# Redesigning an antibody against a DNA methyltransferase

Our target is methylated-DNA--protein-cysteine methyltransferase from Microbacteriaceae.

Target sequence: MPPLPPEDGSDVDDLGFVRLDSPIGRIEIITRHFAVERVVVAERDLLPHDDLDERPDPLLHAARRQLTDYFSGHRRRFDLPLRMTGTIFQRSVWSALSEVGWGETTTYGRLGGAIGSPQAGRAVGGAVAANPLPLLVPCHRVLGRTGGVTGYTVGRGVETKQWLLRHEGIVYREGPVPVT

Starting antibody Fv, with heavy chain (HC) and light chain (LC) each numbered sequentially: VH: QVQLTESGPGLVAPSQSLSITCTVSGFSLTRSTAHWVRQPPGKGLEWLVVIWSDGEKEYNSALKSRLSISKDNSKSQVFLKMNSLQTDDTAMYYCARGKNMDYWGQGTTLTVSS VL: DIELTQSPATLSVTPGDSVSLSCRASQSVFIFLHWYQQKSHESPRLLIKYIEDLESGIPSRFSGSGSGTDFTLSINSVETEDFGMYFCQQMFAYPFTFGGGTKLEIK

Every structure and binding effect we discuss is a computational prediction, with no laboratory measurement behind it.

## Step 1: HC S53Y

We begin with HC S53Y, and predicted binding is stronger. The serine hydrogen-bonds to target Asp14, whereas tyrosine lies against both Asp14 and Leu15. Neighboring HC residues give up backbone hydrogen bonds, but LC Tyr50 reaches target Phe34. The added packing probably outweighs the lost bonds. This becomes the reference, the design we build on and compare against.

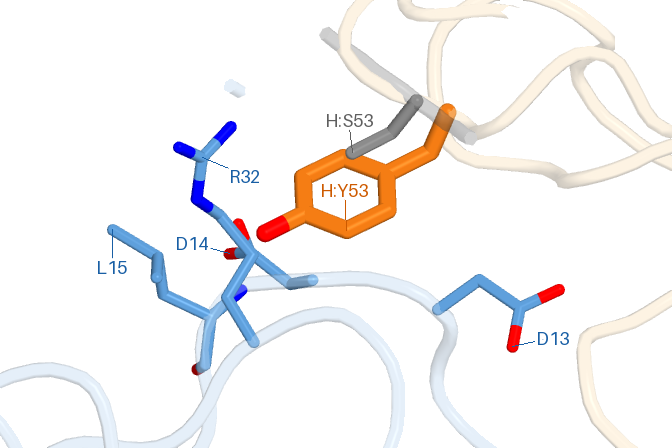
HC S53Y, old side chain gray and new one orange, with target Asp13, Asp14, Leu15 and Arg32 in blue. Throughout, dashed lines are the polar contacts of just the one model drawn; only those that persist from model to model count as bonds in the text.

## Step 2: HC E56R

HC E56R is predicted to be severely damaging. Glutamate rests on target His33 and forms a salt bridge with Arg83. Arginine finds no lasting partner, and the antibody sits differently. Repulsion from target Arg83 is a plausible cause. We keep the reference.

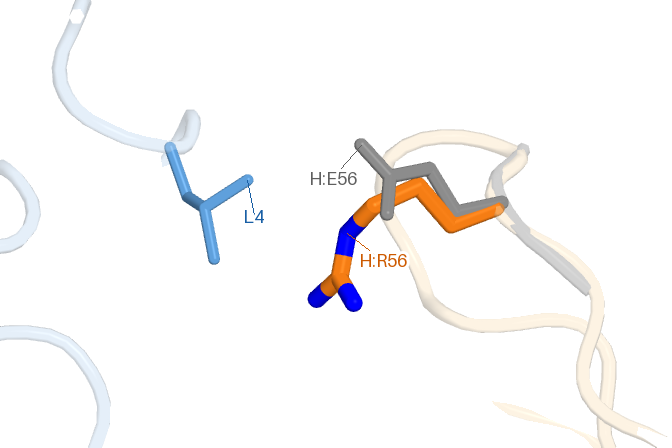
HC E56R with target Leu4, the old binder overlaid on the new pose.

## Step 3: LC F92W + Y94F

Together, LC F92W + Y94F are predicted to be harmless, but bring no gain. Phe92 only grazes target Pro81, while tryptophan covers Asp79, Leu80 and Pro81. Neither ring at LC 94 makes lasting contact. As the pose shifts, LC Phe30 loses its packing and HC Glu56 its salt bridge, so gains and losses may cancel. We adopt neither replacement.

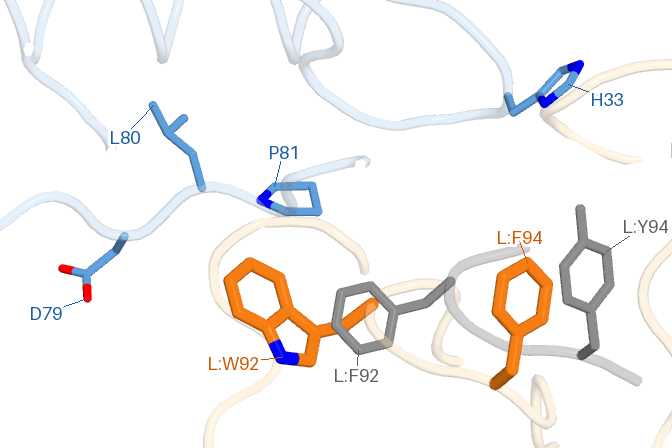
LC F92W + Y94F with target His33, Asp79, Leu80 and Pro81.

## Step 4: LC Y50E

With LC Y50E, predicted binding is much weaker. Tyrosine lies against target Phe34 and Pro58, and the glutamate variant has no reliable placement. A carboxylate probably suits this nonpolar patch poorly, especially beside target Asp57. Tyrosine stays.

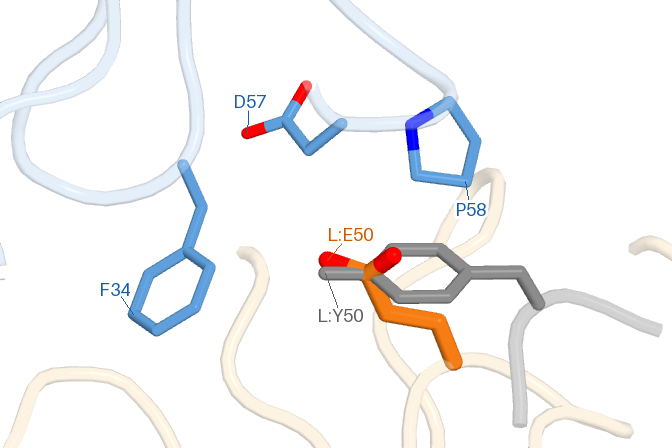
LC Y50E with target Phe34, Asp57 and Pro58.

## Step 5: LC F30R

LC F30R is computed to be highly unfavorable. Phenylalanine touches target Leu59 and Pro81. With arginine, the complex cannot be modelled with confidence, so we can only suspect that a long, charged side chain fits badly on this greasy surface. The reference stands.

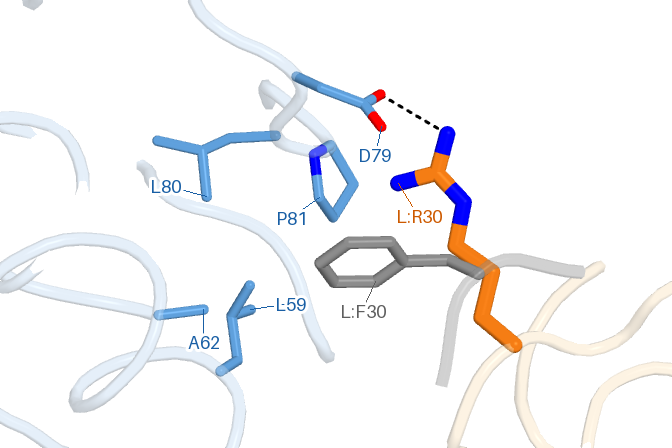
LC F30R with target Leu59, Ala62 and Pro81.

## Step 6: HC S32Y

HC S32Y is predicted to strengthen binding. In the reference, this serine has no steady partner, while tyrosine reaches target Asp11 and Val12. HC Arg31 also gains a salt bridge to target Asp14, and HC Thr33 a hydrogen bond to Asp13. The ring may help settle this acidic loop against the antibody. Both new HC tyrosines go forward in the reference.

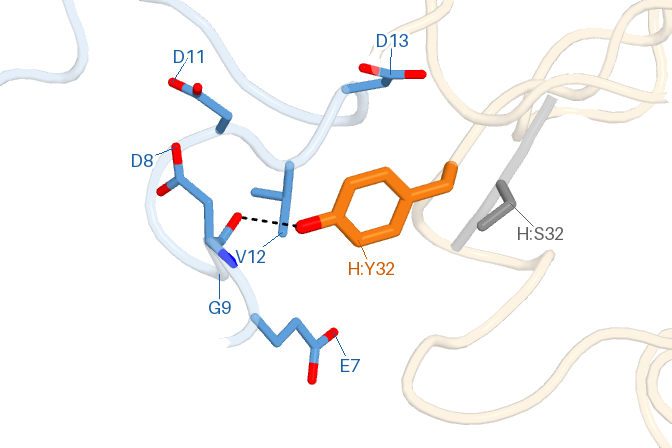
HC S32Y with target Asp11, Val12 and Asp13.

## Step 7: HC K99L

HC K99L is predicted to be very harmful. Lysine pairs with target Asp57, packs against Asp13 and Phe34, and makes a backbone hydrogen bond with Asp13. The leucine variant yields no trustworthy pose. Leucine offers a hydrocarbon surface but no charge, which likely matters between two aspartates. We keep lysine.

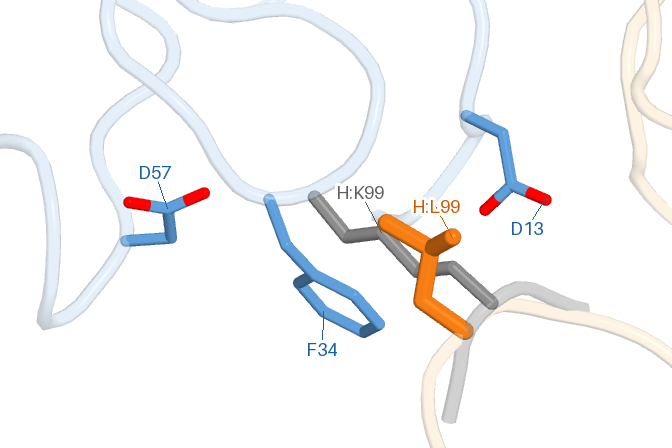
HC K99L with target Asp13, Phe34 and Asp57, the variant overlaid on the earlier pose.

## Step 8: HC D54N

HC D54N is predicted to weaken binding sharply. Aspartate forms a salt bridge with target Arg32 and a hydrogen bond with His33. Asparagine holds neither, and HC residues 31 to 33 slide toward target Ser10 and Asp11. Since the two side chains are so alike in shape, the charge appears to be the anchor. Aspartate stays.

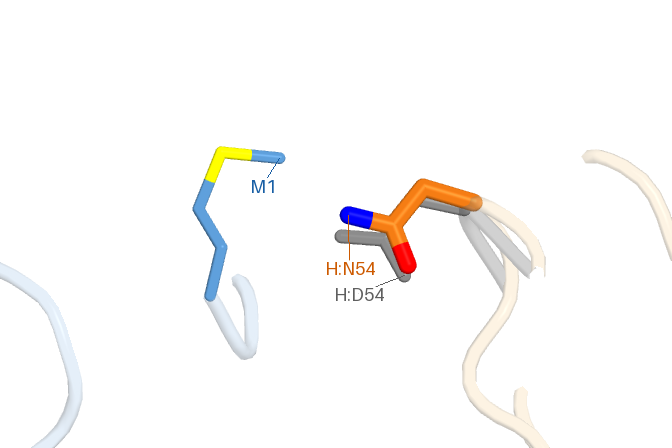
HC D54N with target Met1, the old binder overlaid on the new pose.

## Step 9: HC W52V + LC K49A

For HC W52V + LC K49A, predicted binding is far weaker. Tryptophan spans target His33 and Phe34, but valine reaches only His33. Alanine removes the framework lysine's salt bridge to target Asp11, and LC contacts with Leu59 also disappear. Either replacement could be responsible, and we drop both.

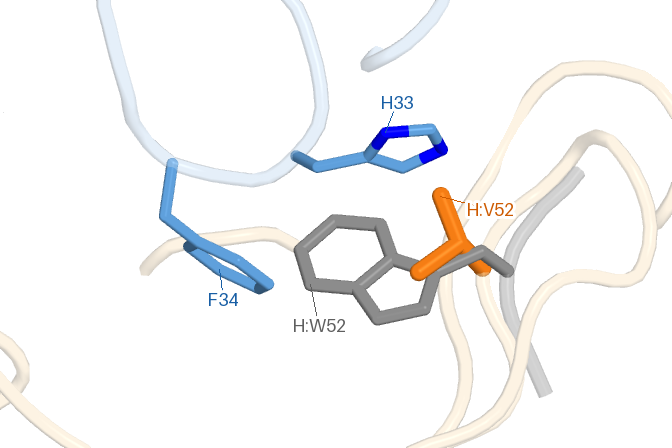
HC W52V with target His33 and Phe34.

## Step 10: LC F32Y

LC F32Y is predicted to be tolerated, leaving binding about the same. Phenylalanine touches target Phe34, Leu59 and Pro81. Tyrosine stays on Phe34 and hydrogen-bonds to its backbone, but leaves the other two. That looks like an even trade, and the reference is unchanged.

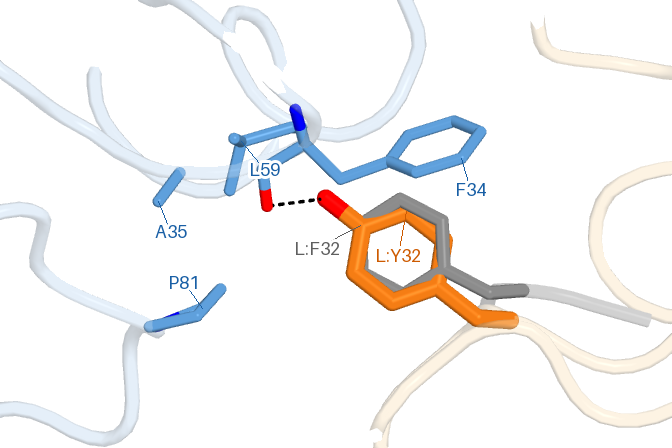
LC F32Y with target Phe34, Leu59 and Pro81.

## Step 11: HC Y32F + LC Y50L

The pair HC Y32F + LC Y50L is computed to be strongly unfavorable. Phenylalanine keeps target Asp11 and Val12 and adds Glu7 and Ser10. Leucine keeps Pro58 but misses Phe34. HC Trp52 also leaves target Phe34, and HC Lys99 loses its bridge to Asp57. These losses may explain the result, though we cannot assign them to one replacement. Both tyrosines stay.

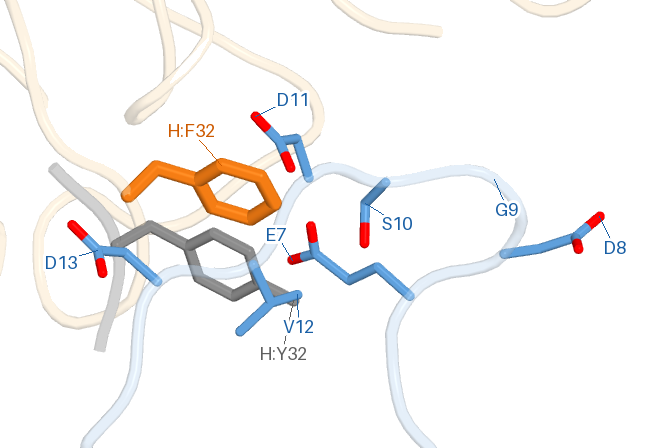
HC Y32F with target Glu7, Ser10, Asp11 and Val12.

## Step 12: HC Y53T

After HC Y53T, predicted binding is essentially unchanged. In this reference, tyrosine packs against target Asp13 and Asp14 and hydrogen-bonds to Arg32. Threonine instead touches Val12 and Asp14 and hydrogen-bonds to Asp14. The position seems to accept different ways of combining packing with a hydroxyl. We retain tyrosine.

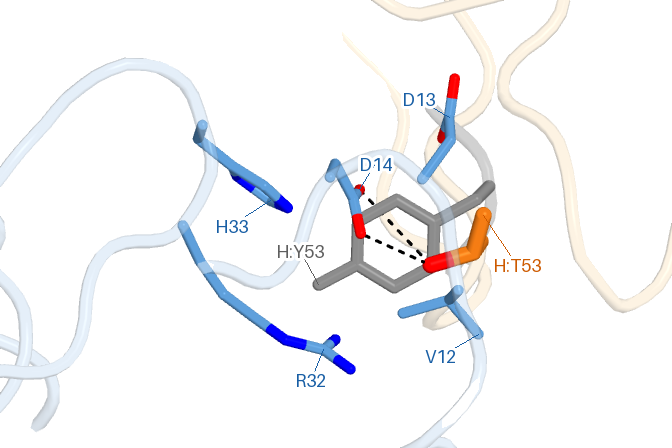
HC Y53T with target Val12, Asp13, Asp14 and Arg32.

## Step 13: HC R31D + Y32S

HC R31D + Y32S is predicted to be highly damaging. Aspartate keeps the backbone hydrogen bond to target Asp13 but loses arginine's Val12 packing and Asp14 salt bridge. Serine gives up the ring's contacts with Asp11 and Val12, and the pose shifts. Undoing step 6 while adding acid beside an acidic loop probably outweighs any relief of repulsion from target Arg55. We take neither forward.

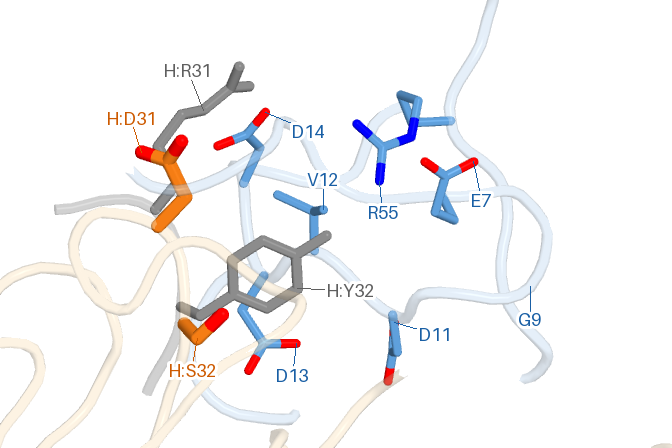
HC R31D + Y32S with target Asp11, Val12, Asp13, Asp14 and Arg55.

## Step 14: LC F30G + F32L

LC F30G + F32L is predicted to be advantageous. Both original rings touch target Leu59 and Pro81, and LC Phe32 also touches Phe34. Now glycine just brushes Asp79, and leucine holds only Pro81.

But look at the neighbors as the pose shifts. LC Ser28 hydrogen-bonds to target Asp79, LC Phe92 packs against it, and LC Ile31 reaches Ala62. HC Arg31 leaves both target Asp14 and the like-charged Arg55, while HC Tyr32 leaves Val12. Removing bulk may let the light chain seat better, although the credit belongs to the pair. This is our new reference.

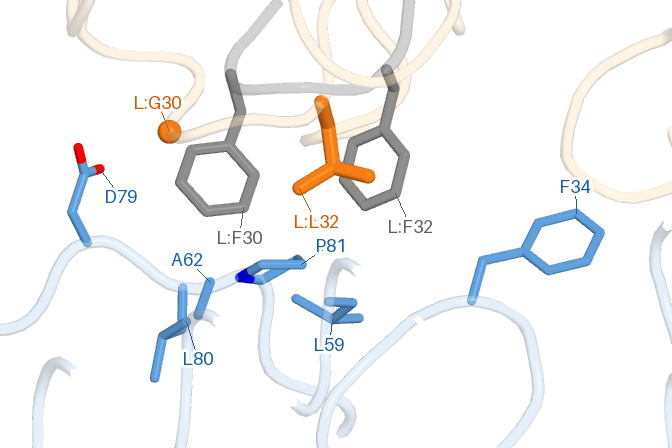
LC F30G + F32L with target Phe34, Leu59, Ala62, Asp79 and Pro81.

## Step 15: HC D54R

With HC D54R, predicted binding is much weaker. The salt bridge to target Arg32 and hydrogen bond to His33 vanish, leaving two arginines close together. As in step 8, the site appears to need a negative charge. The reference stands.

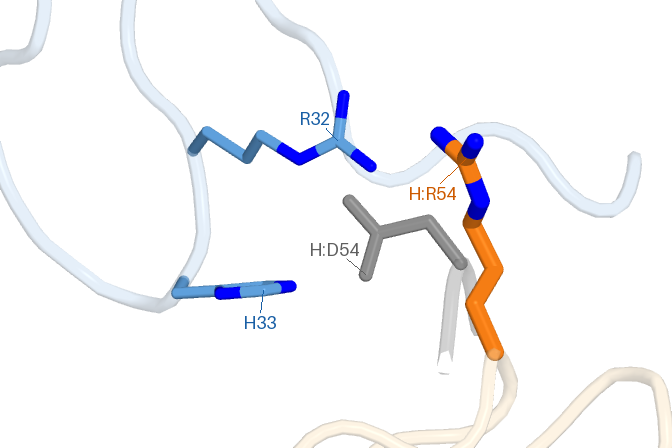
HC D54R with target Arg32 and His33.

## Step 16: HC D54R + LC M91L

HC D54R + LC M91L is predicted to be harmful, though less so than D54R alone. Arginine again replaces aspartate's bonds with a like charge near target Arg32, but now also pairs with Asp14. Leucine touches target Phe34 just as methionine does, and LC Leu32 and Tyr50 join it there. M91L may therefore soften the loss, but we have no result for it alone. Neither replacement is kept.

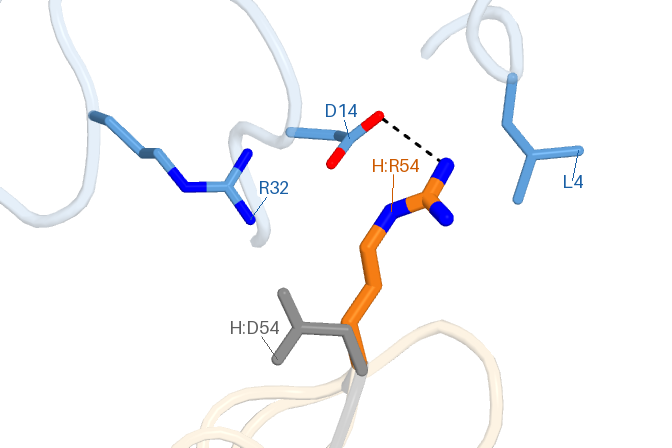
HC D54R with target Leu4, Asp14 and Arg32, the old binder overlaid on the new pose.

## What the predictions favor

The best design comes from step 14 and carries HC S32Y + S53Y and LC F30G + F32L. Its interface is modelled with confidence, and its predicted binding is far stronger than at the start.

Final sequence: VH: QVQLTESGPGLVAPSQSLSITCTVSGFSLTRYTAHWVRQPPGKGLEWLVVIWYDGEKEYNSALKSRLSISKDNSKSQVFLKMNSLQTDDTAMYYCARGKNMDYWGQGTTLTVSS VL: DIELTQSPATLSVTPGDSVSLSCRASQSVGILLHWYQQKSHESPRLLIKYIEDLESGIPSRFSGSGSGTDFTLSINSVETEDFGMYFCQQMFAYPFTFGGGTKLEIK

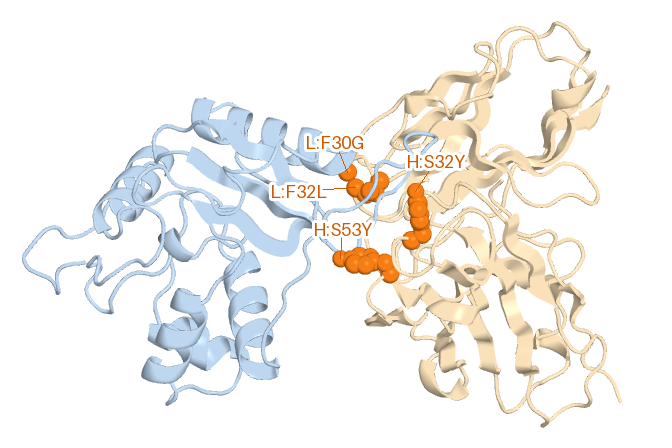
The final complex, target pale blue and binder pale orange, with side chains that differ from the start as orange spheres.

So what does this target want? The predictions favor surrounding its Phe34 with packing side chains: HC Thr33, His35 and Trp52, and LC Met91 and Phe96. They also favor matched charges, with HC Asp54 facing target Arg32, HC Lys99 facing Asp57, and glutamate over arginine at HC 56.

Along the target's acidic loop, they favor tyrosine or threonine at HC 53 and tyrosine at HC 32, although the latter makes no clear contact in the final model. On the light chain, they favor Tyr50 against target Pro58 and the smaller Gly30 and Leu32 together, with Ser28 and Phe92 reaching target Asp79.

They argue against removing the charge at HC 54 or 99, reversing it at HC 54 or 56, and introducing glutamate at LC 50 or arginine at LC 30, beside the target's nonpolar surface.